Student: The target is Polymerase beta nucleotidyltransferase domain-containing protein, from bacteria.

Target sequence: MKFGMTVEQYQLLNKLVIQPLKNHNAHVFIFGSRVNLKHHPHSDVDILFRLGGATLPSGFLSRIKEDIEESRFPFTIDLVDEAELASSYRDSVLKTIVEV

Starting antibody Fv: VH: DVQLQESGPSLVKPSQTLSLTCSVTGDSIRSRIWSWIRKFPGNRLEYMGFVDKEGTTAYNPSLKSRISITRDTSKNQYYLDLNSVTTEDTATYYCANKSGTYWGQGTLVTVSA VL: DIVLTQSPATLSVTPGNSVSLSCRASQSVFEFLHWYQQKSHESPRLLIKYADLRASGIPSRFSGSGSGTDFTLSINSVETEDFGMYFCQQDFSDSYTFGGGTKLEIK

Predicted complex (target, then binder):
């Protein structure tokens, strides 16, 4: 179990979300309640990505969101650009991140 | 279940705007990402662009100066406008959802004087 | 633009035999490589996404492999309904380039 997901669930998340972002030179992190396993059974998977000057193709985030939504992945993802984090939540989010 | 159908002119003159409609039944236009693809004579395919669930568009850079994809959620339709066409735009035009699960039958558009 | 080169251009096969279709990219597209089938007088349909993930409803005799620049679509025990055109497509870049296709025909 990784972050409250089965091996098969995590592999699908990696195939459809994590690895695609990394292949465009993003750093990808899990954060939130799944890091400490204090999540509800069907909690969102909170994902932070950091571009650091890299760029994504037009419509890329929409593509990967639809790919995971149309798959057998059972959880909703919350996909957050680090550059767009609200300053009031930035410190608490960054305290719980785990790089994947 | 979900069905897509292209409609529009089969003949367009050079320099005019090619305008096509995709009518969607069996699902809300707001629930998916919708795209346009075309097939040239000689079996070459080109992905033209899409409109996402929020109405945001992404276009093939080769077409970006000439293409517009819009939608009308009240009619459950989305549209292709391709400006300043030439004979090189002669192709069969398909509407499809982005994942490629549902396709229209395709409509041949000829660009000729 | 990223060029996808498909080979062979035409592949003749007797039903029941297995085949492999090749797609080579001019630069790495990582795993952003998808396969479509188009039969005569039909619209394309997605077979494989992200190099090796079979689309919903696609028979298990279809499989994909590869990453980077070299990709393969395999069809184990070809059936008569499998004859037609096969295209690879990349969406690593915004052009979403398609390959030129391989025609699979009866021997």
């Amino acid at each position: 179990m990784k972050f409250g997901m089965t091996v098969e669930q995590y592999q699908l998340l990696n195939k459809l979300v994590i690895q695609p972002l990394k292949n465009h030179n993003a750093h990808v992190f899990i954060f939130g309640s799944r890091v400490n396993l204090k999540h509800h059974p069907h909690s969102d998977v909170d994902i932070l990505f950091r571009l650091g000057g890299a760029t994504l193709p037009s419509g890329f985030l929409s593509r990967i969101k639809e790919d995971i939504e149309e798959s057998r992945f059972p959880f909703t993802i919350d996909l957050v650009d680090e550059a767009e984090l609200a300053s009031s939540y930035r410190d608490s989010v960054l305290k719980t991140i785990v790089e994947v | 279940d979900v069905q897509l159908q292209e409609s529009g002119p089969s003949l367009v003159k050079p320099s005019q705007t090619l305008s096509l409609t995709c009518s969607v039944t069996g699902d809300s236009i707001r629930s998916r990402i919708w795209s346009w693809i075309r097939k040239f004579p000689g079996n070459r395919l080109e992905y033209m662009g899409f409109v996402d669930k929020e109405g945001t568009t992404a276009y093939n850079p080769s077409l970006k100066s000439r293409i517009s994809i819009t939608r009308d959620t009240s009619k459950n339709q989305y549209y292709l406008d391709l400006n300043s066409v030439t004979t090189e735009d002669t192709a069969t035009y398909y509407c499809a959802n982005k994942s490629g699960t549902y396709w229209g039958q395709g409509t041949l558009v000829t660009v000729s004087a | 633009d990223i060029v996808l080169t498909q080979s062979p251009a035409t592949l003749s096969v007797t039903p029941g035999n297995s085949v492999s279709l090749s797609c080579r990219a001019s630069q790495s597209v990582f795993e952003f490589l998808h396969w479509y089938q188009q039969k005569s007088h039909e619209s394309p349909r997605l077979l494989i996404k992200y190099a090796d993930l079979r689309a919903s409803g696609i028979p298990s005799r279809f499989s994909g492999s590869g990453s980077g620049t070299d990709f393969t679509l395999s069809i184990n025990s070809v059936e008569t309904e499998d004859f037609g055109m096969y295209f690879c497509q990349q969406d690593f870049s915004d052009s979403y380039t398609f390959g030129g296709g391989t025609k699979l025909e009866i021997k």

Tutor: Every structure and binding outcome here is a computational prediction, and none comes from an assay.

Student: Numbering sequentially along each chain, what does VH D52N do?

Tutor: VH D52, in CDR-H2, rests against target S62 and hydrogen-bonds to it. With the change, predicted binding is far weaker than at the start. N52 only grazes target G59, and neighbouring VH K53 loses its salt bridge to target E69. Asparagine is nearly the same shape as aspartate, so the negative charge may help position this loop.

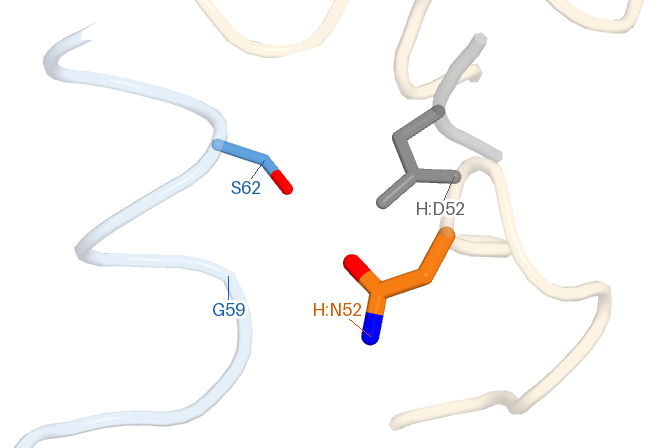
VH D52N beside target G59 and S62, with the old side chain gray, the new one orange and target residues blue. Only one of the repeated predictions is pictured each time, with dashes for its possible hydrogen bonds; the text counts only contacts that most of the models share.

Student: What about VL F92L?

Tutor: VL F92, in CDR-L3, lies against target H24. The design ranks about level with the start, which we keep. Leucine just brushes target H24 and P57, so the ring seems dispensable. VH D52 also loses its bond to target S62 here, suggesting that this bond alone does not explain the D52N result.

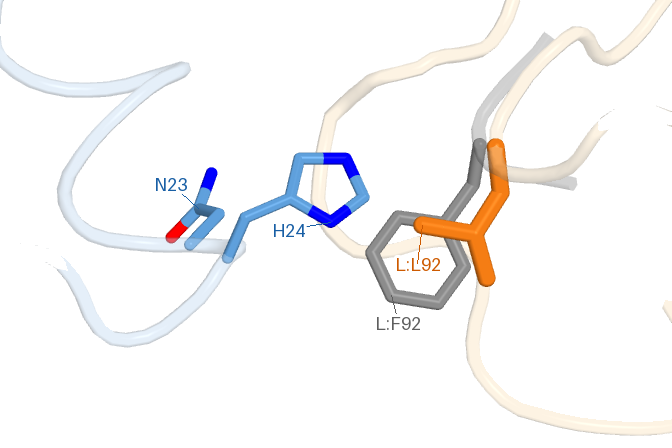
VL F92L with target N23 and H24.

Student: And VH S99N?

Tutor: VH S99, in CDR-H3, hydrogen-bonds to target E70. Predicted binding is essentially unchanged, and serine stays. Asparagine bonds to the same glutamate, so either small donor appears adequate in this setting.

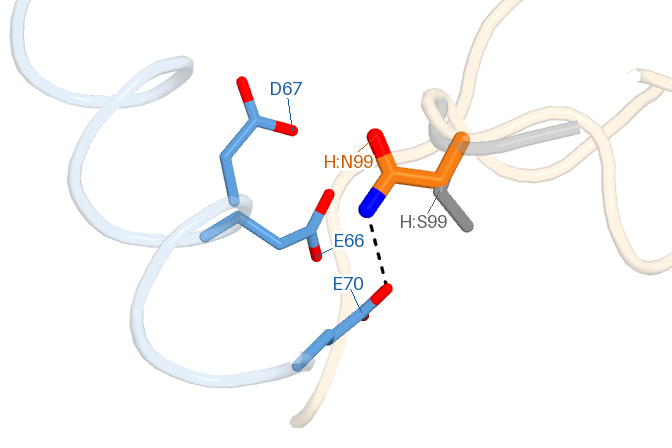
VH S99N with target E66, D67 and E70.

Student: How does VL D91E fare?

Tutor: VL D91, in CDR-L3, sits against target R63, making a salt bridge and a backbone hydrogen bond. The design is a poorer predicted binder than the start. Glutamate keeps the salt bridge, but the backbone bond goes, as does VH F50's contact with R63. The extra methylene probably spoils the spacing even though the charge is conserved.

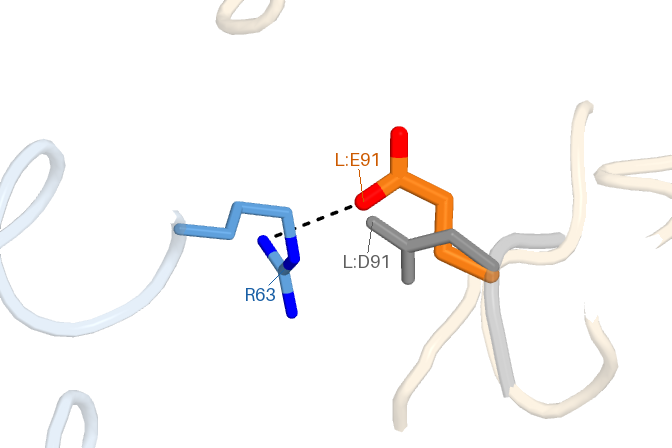
VL D91E with target R63.

Student: What happens with VH G100R + VL Y96D?

Tutor: VH G100, in CDR-H3, has no lasting target contact, while VL Y96, in CDR-L3, touches and hydrogen-bonds to target R63. This design is predicted to bind more tightly than the start and becomes the best design so far. Neither new residue holds a steady contact, but VH S99 gains contact with target R63 and a backbone hydrogen bond to target E66. CDR-H3 may be settling differently, or the new charges may complement R63 and the nearby target acids from a distance. Neither change can be credited separately.

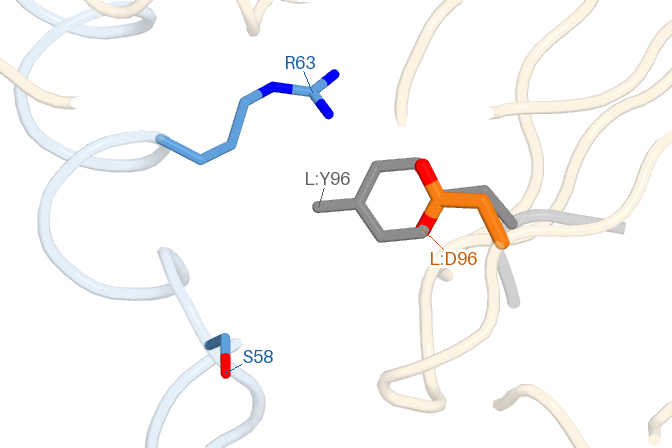
VL Y96D with target S58 and R63.

Student: With both carried forward, what does VL Y50F do?

Tutor: VL Y50, in CDR-L2, lies against target L16 and D67, hydrogen-bonds to D67, and makes a backbone hydrogen bond to target K15. The design ranks lower than the best design so far. Phenylalanine preserves all of that except the bond to D67, so the tyrosine hydroxyl likely matters as a donor to that carboxylate.

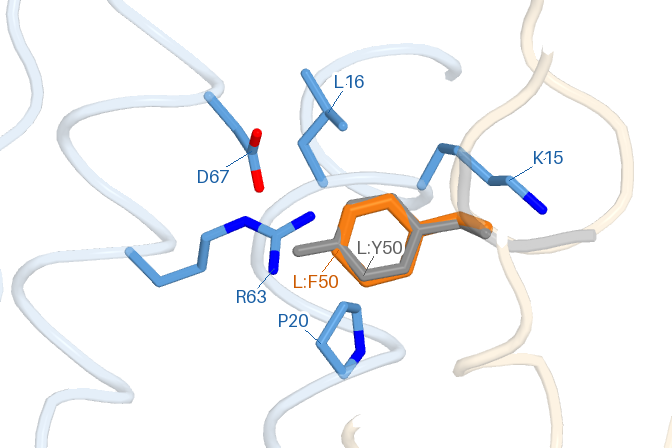
VL Y50F with target K15, L16, P20, R63 and D67.

Student: What about reversing a charge with VH K53E?

Tutor: By now VH K53, in CDR-H2, only skims target E69. Predicted binding is stronger, making this the best design so far. Glutamate hydrogen-bonds to target S62, and VH N97 comes into contact with target E66. The likely benefit is that a lysine doing little gives way to an acceptor that reaches the serine hydroxyl.

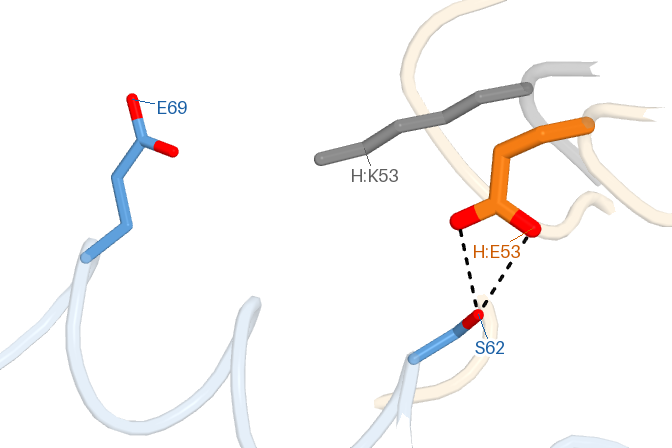
VH K53E with target S62 and E69.

Student: Keeping that too, how does VH A58S + VL D94N compare?

Tutor: VH A58, in CDR-H2, hardly reaches target S58. VL D94, in CDR-L3, touches target P57 and hydrogen-bonds to the backbone of target S58. The design is about equal by the score, so neither change is kept. The new serine is just as peripheral, and asparagine reproduces the aspartate's contacts with this target loop.

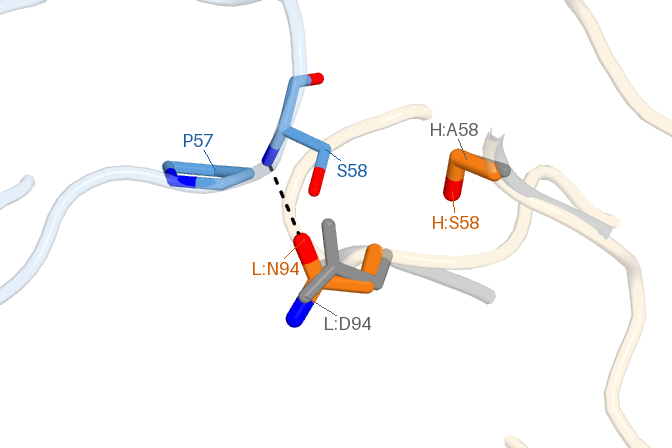
VL D94N and VH A58S with target P57 and S58.

Student: And VH A58S + VH T101A?

Tutor: VH A58 has that same marginal contact, while VH T101, in CDR-H3, touches and hydrogen-bonds to target E70. Predicted binding hardly moves, and we keep neither. Serine again adds little, and alanine still touches E70 without the bond. VH R32 trades target E66 for E69, while VH I33 and K98 gain backbone bonds to E66, which may compensate.

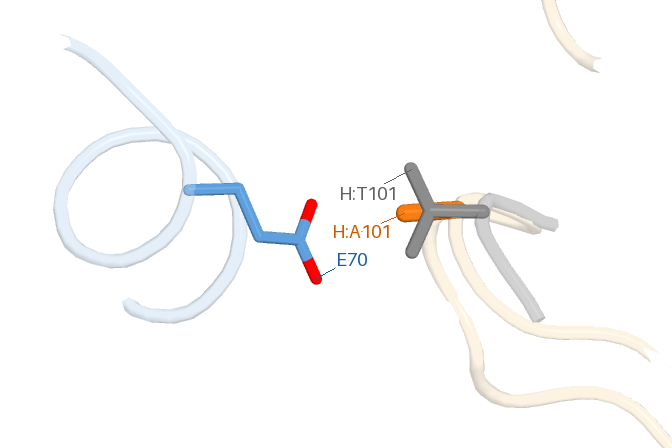
VH T101A with target E70.

Student: What does VL D94N do alone?

Tutor: The aspartate, as before, meets target P57 and the backbone of target S58. The design ranks alongside the best design so far without replacing it. Asparagine retains both interactions, which suggests that this spot needs no negative charge.

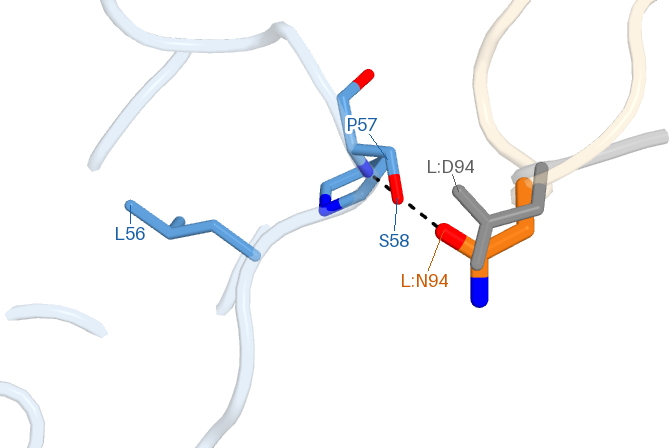
VL D94N with target L56, P57 and S58.

Student: What about VH S99Y + VL L53E?

Tutor: VH S99 now nestles against target R63 and E66, hydrogen-bonding to E66 and E70. VL L53, in CDR-L2, touches target K15 and L16. The design is a much poorer predicted binder. No reliable bound arrangement emerges, so there are no new contacts to interpret. Tyrosine may crowd the helix, or glutamate may suit L16 badly, but this pair cannot distinguish the two.

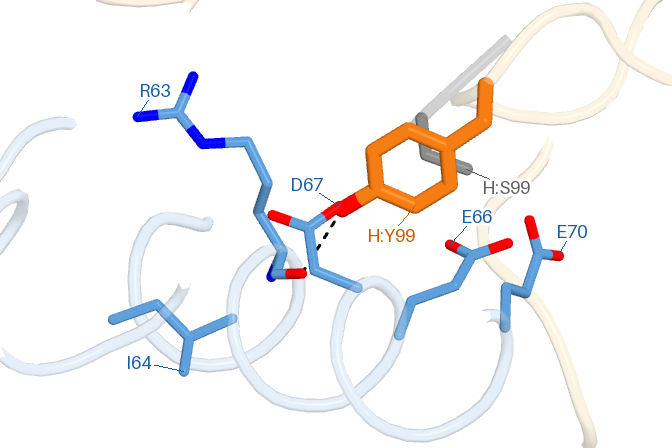
VH S99Y with target R63, I64, E66, D67 and E70.

Student: How does VL F32A turn out?

Tutor: VL F32, in CDR-L1, lies across target P20, N23, H24 and F60. The design is predicted to bind about as tightly as the best design so far, which stands. Alanine makes no steady contact, although VL F92 picks up target N23. The contacts don't really explain why losing so much packing costs so little.

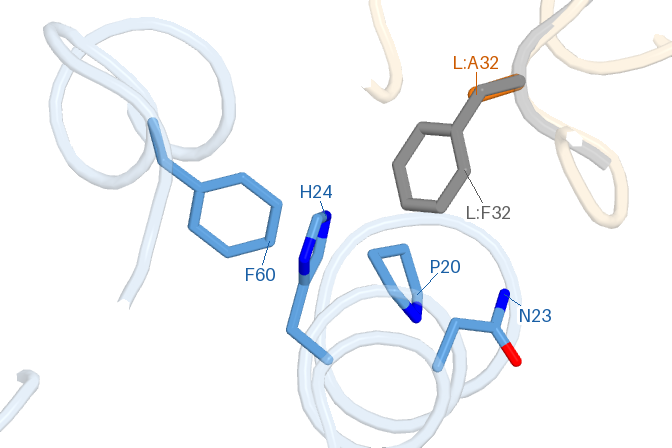
VL F32A with target P20, N23, H24 and F60.

Student: And VL F32H + VL F92Y?

Tutor: VL F32 covers that same patch, and VL F92 touches target H24 with a backbone hydrogen bond to it. The ranking is much the same, so both phenylalanines stay. Histidine touches target P20 and N23 and bonds to N23. Tyrosine touches N23 and H24 and bonds to the N23 backbone. The new polar bonds may simply offset lost packing, including VL L53's with target L16.

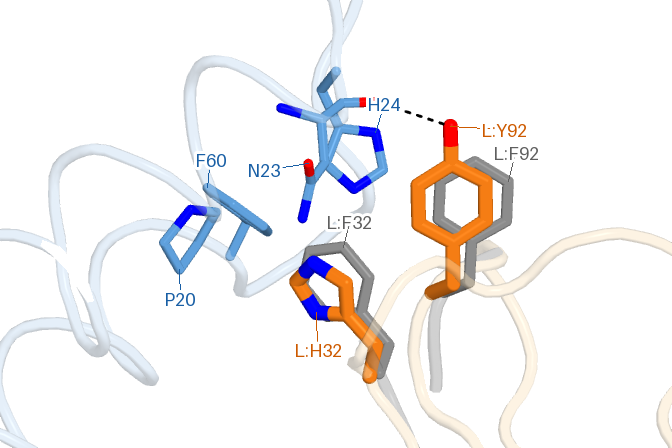
VL F32H and VL F92Y with target P20, N23, H24 and F60.

Student: What comes of VH S99M + VL D94I?

Tutor: VH S99 bonds to target E66 and E70 beside R63, and VL D94 holds the target's P57–S58 loop. The design is far inferior by the score. Methionine touches target E66, D67 and E70 without hydrogen bonds, and isoleucine loses steady contact. VH N97 and K98 also lose contacts with the helix. Nonpolar side chains probably serve these polar sites badly, though either change could dominate.

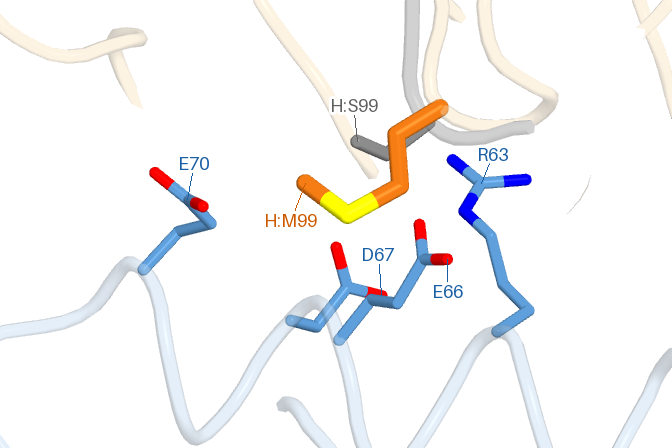
VH S99M with target R63, E66, D67 and E70.

Student: What about VH F50N + VL F30H?

Tutor: VH F50, in CDR-H2, touches target S58, and VL F30, in CDR-L1, touches target N23. Predicted binding is about the same, and neither change is adopted. Asparagine lets go of the target, while histidine keeps the N23 contact. Neither phenylalanine looks essential.

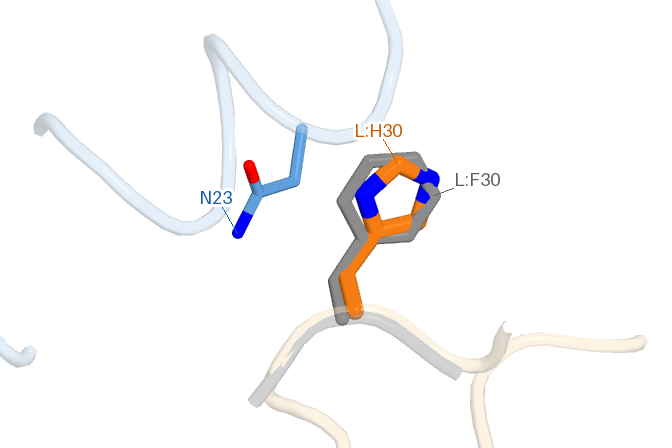
VL F30H with target N23.

Student: And VL R54L?

Tutor: VL R54, in CDR-L2, makes no steady contact with the target. The design ranks about even with the best design so far, so arginine stays. Leucine makes none either, consistent with a position outside the interface.

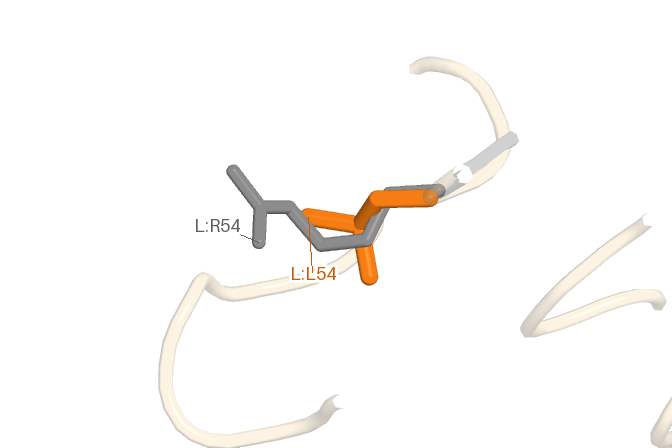
VL R54L, with no target residue near enough to draw.

Student: What does VH S99Y do alone?

Tutor: It replaces the serine that sits against target R63 and E66 and bonds to E66 and E70. The design is predicted to bind much more weakly. Tyrosine touches R63 but bonds to the backbone of target G59 instead, and VH N97 loses its hold on E66 and E70. VH Y102 gains a bond to E70, evidently too little to compensate. The ring probably cannot fit where serine does, and this change could by itself account for the earlier result with VL L53E.

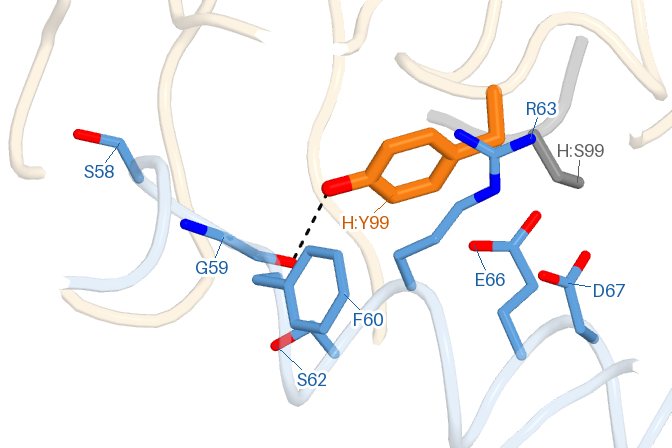
VH S99Y with target S58, G59, F60, S62, R63, E66 and D67.

Student: How about VH F50A + VH S99N?

Tutor: VH F50 touches target S58, and VH S99 has its bonds to target E66 and E70. The design ranks lower than the best design so far. Alanine has no steady contact, asparagine bonds to target D67 and the R63 backbone instead, and VH N97 and K98 lose contacts with the helix. S99N was neutral in the starting design, so the loop may have become less accommodating since, but F50A could also contribute.

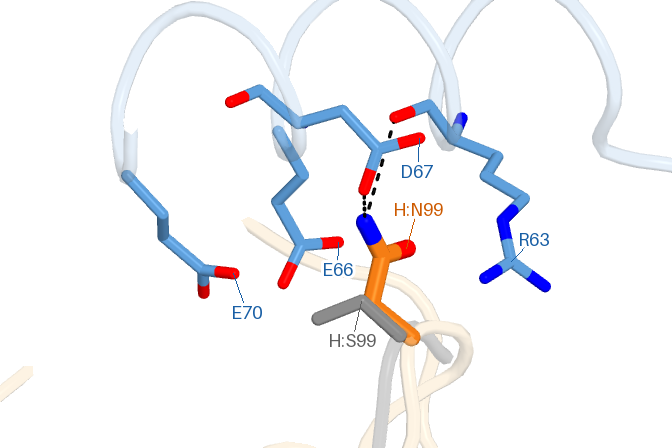
VH S99N with target R63, E66, D67 and E70.

Student: Which design is best overall?

Tutor: The one with VH K53E + VH G100R + VL Y96D. It is a better predicted binder than the start, and its interface is modelled with confidence.

Final sequence: VH: DVQLQESGPSLVKPSQTLSLTCSVTGDSIRSRIWSWIRKFPGNRLEYMGFVDEEGTTAYNPSLKSRISITRDTSKNQYYLDLNSVTTEDTATYYCANKSRTYWGQGTLVTVSA VL: DIVLTQSPATLSVTPGNSVSLSCRASQSVFEFLHWYQQKSHESPRLLIKYADLRASGIPSRFSGSGSGTDFTLSINSVETEDFGMYFCQQDFSDSDTFGGGTKLEIK

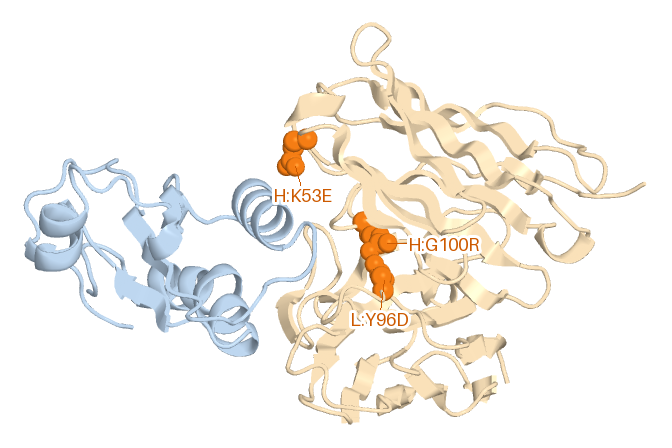
The whole final complex, with the target pale blue, the binder pale orange and side chains that differ from the start as orange spheres.

Student: What does this target want from a binder?

Tutor: The predictions favor well-fitted polar side chains along the target helix from S62 to E70. Target E66 and E70 are met by VH R32, N97, S99 and T101. Among these, VH 99 should stay small and able to donate hydrogen bonds, with serine the safest choice. Target D67 pairs with VL K49 and favors the hydroxyl of VL Y50, while target R63 favors a short aspartate at VL 91. Near target S62, the predictions prefer aspartate at VH 52 and glutamate at VH 53. They also favor VH R100 and VL D96 together, although neither makes steady contact.

The edges appear more forgiving. VL 30, 32 and 92, facing the target patch around N23 and H24, accept substitutions without predicted gain, and VL 94 takes aspartate or asparagine beside the target's P57–S58 loop. The predictions argue against bulk at VH 99, nonpolar residues at VH 99 and VL 94 together, and the seemingly mild changes VH D52N, VL D91E and VL Y50F.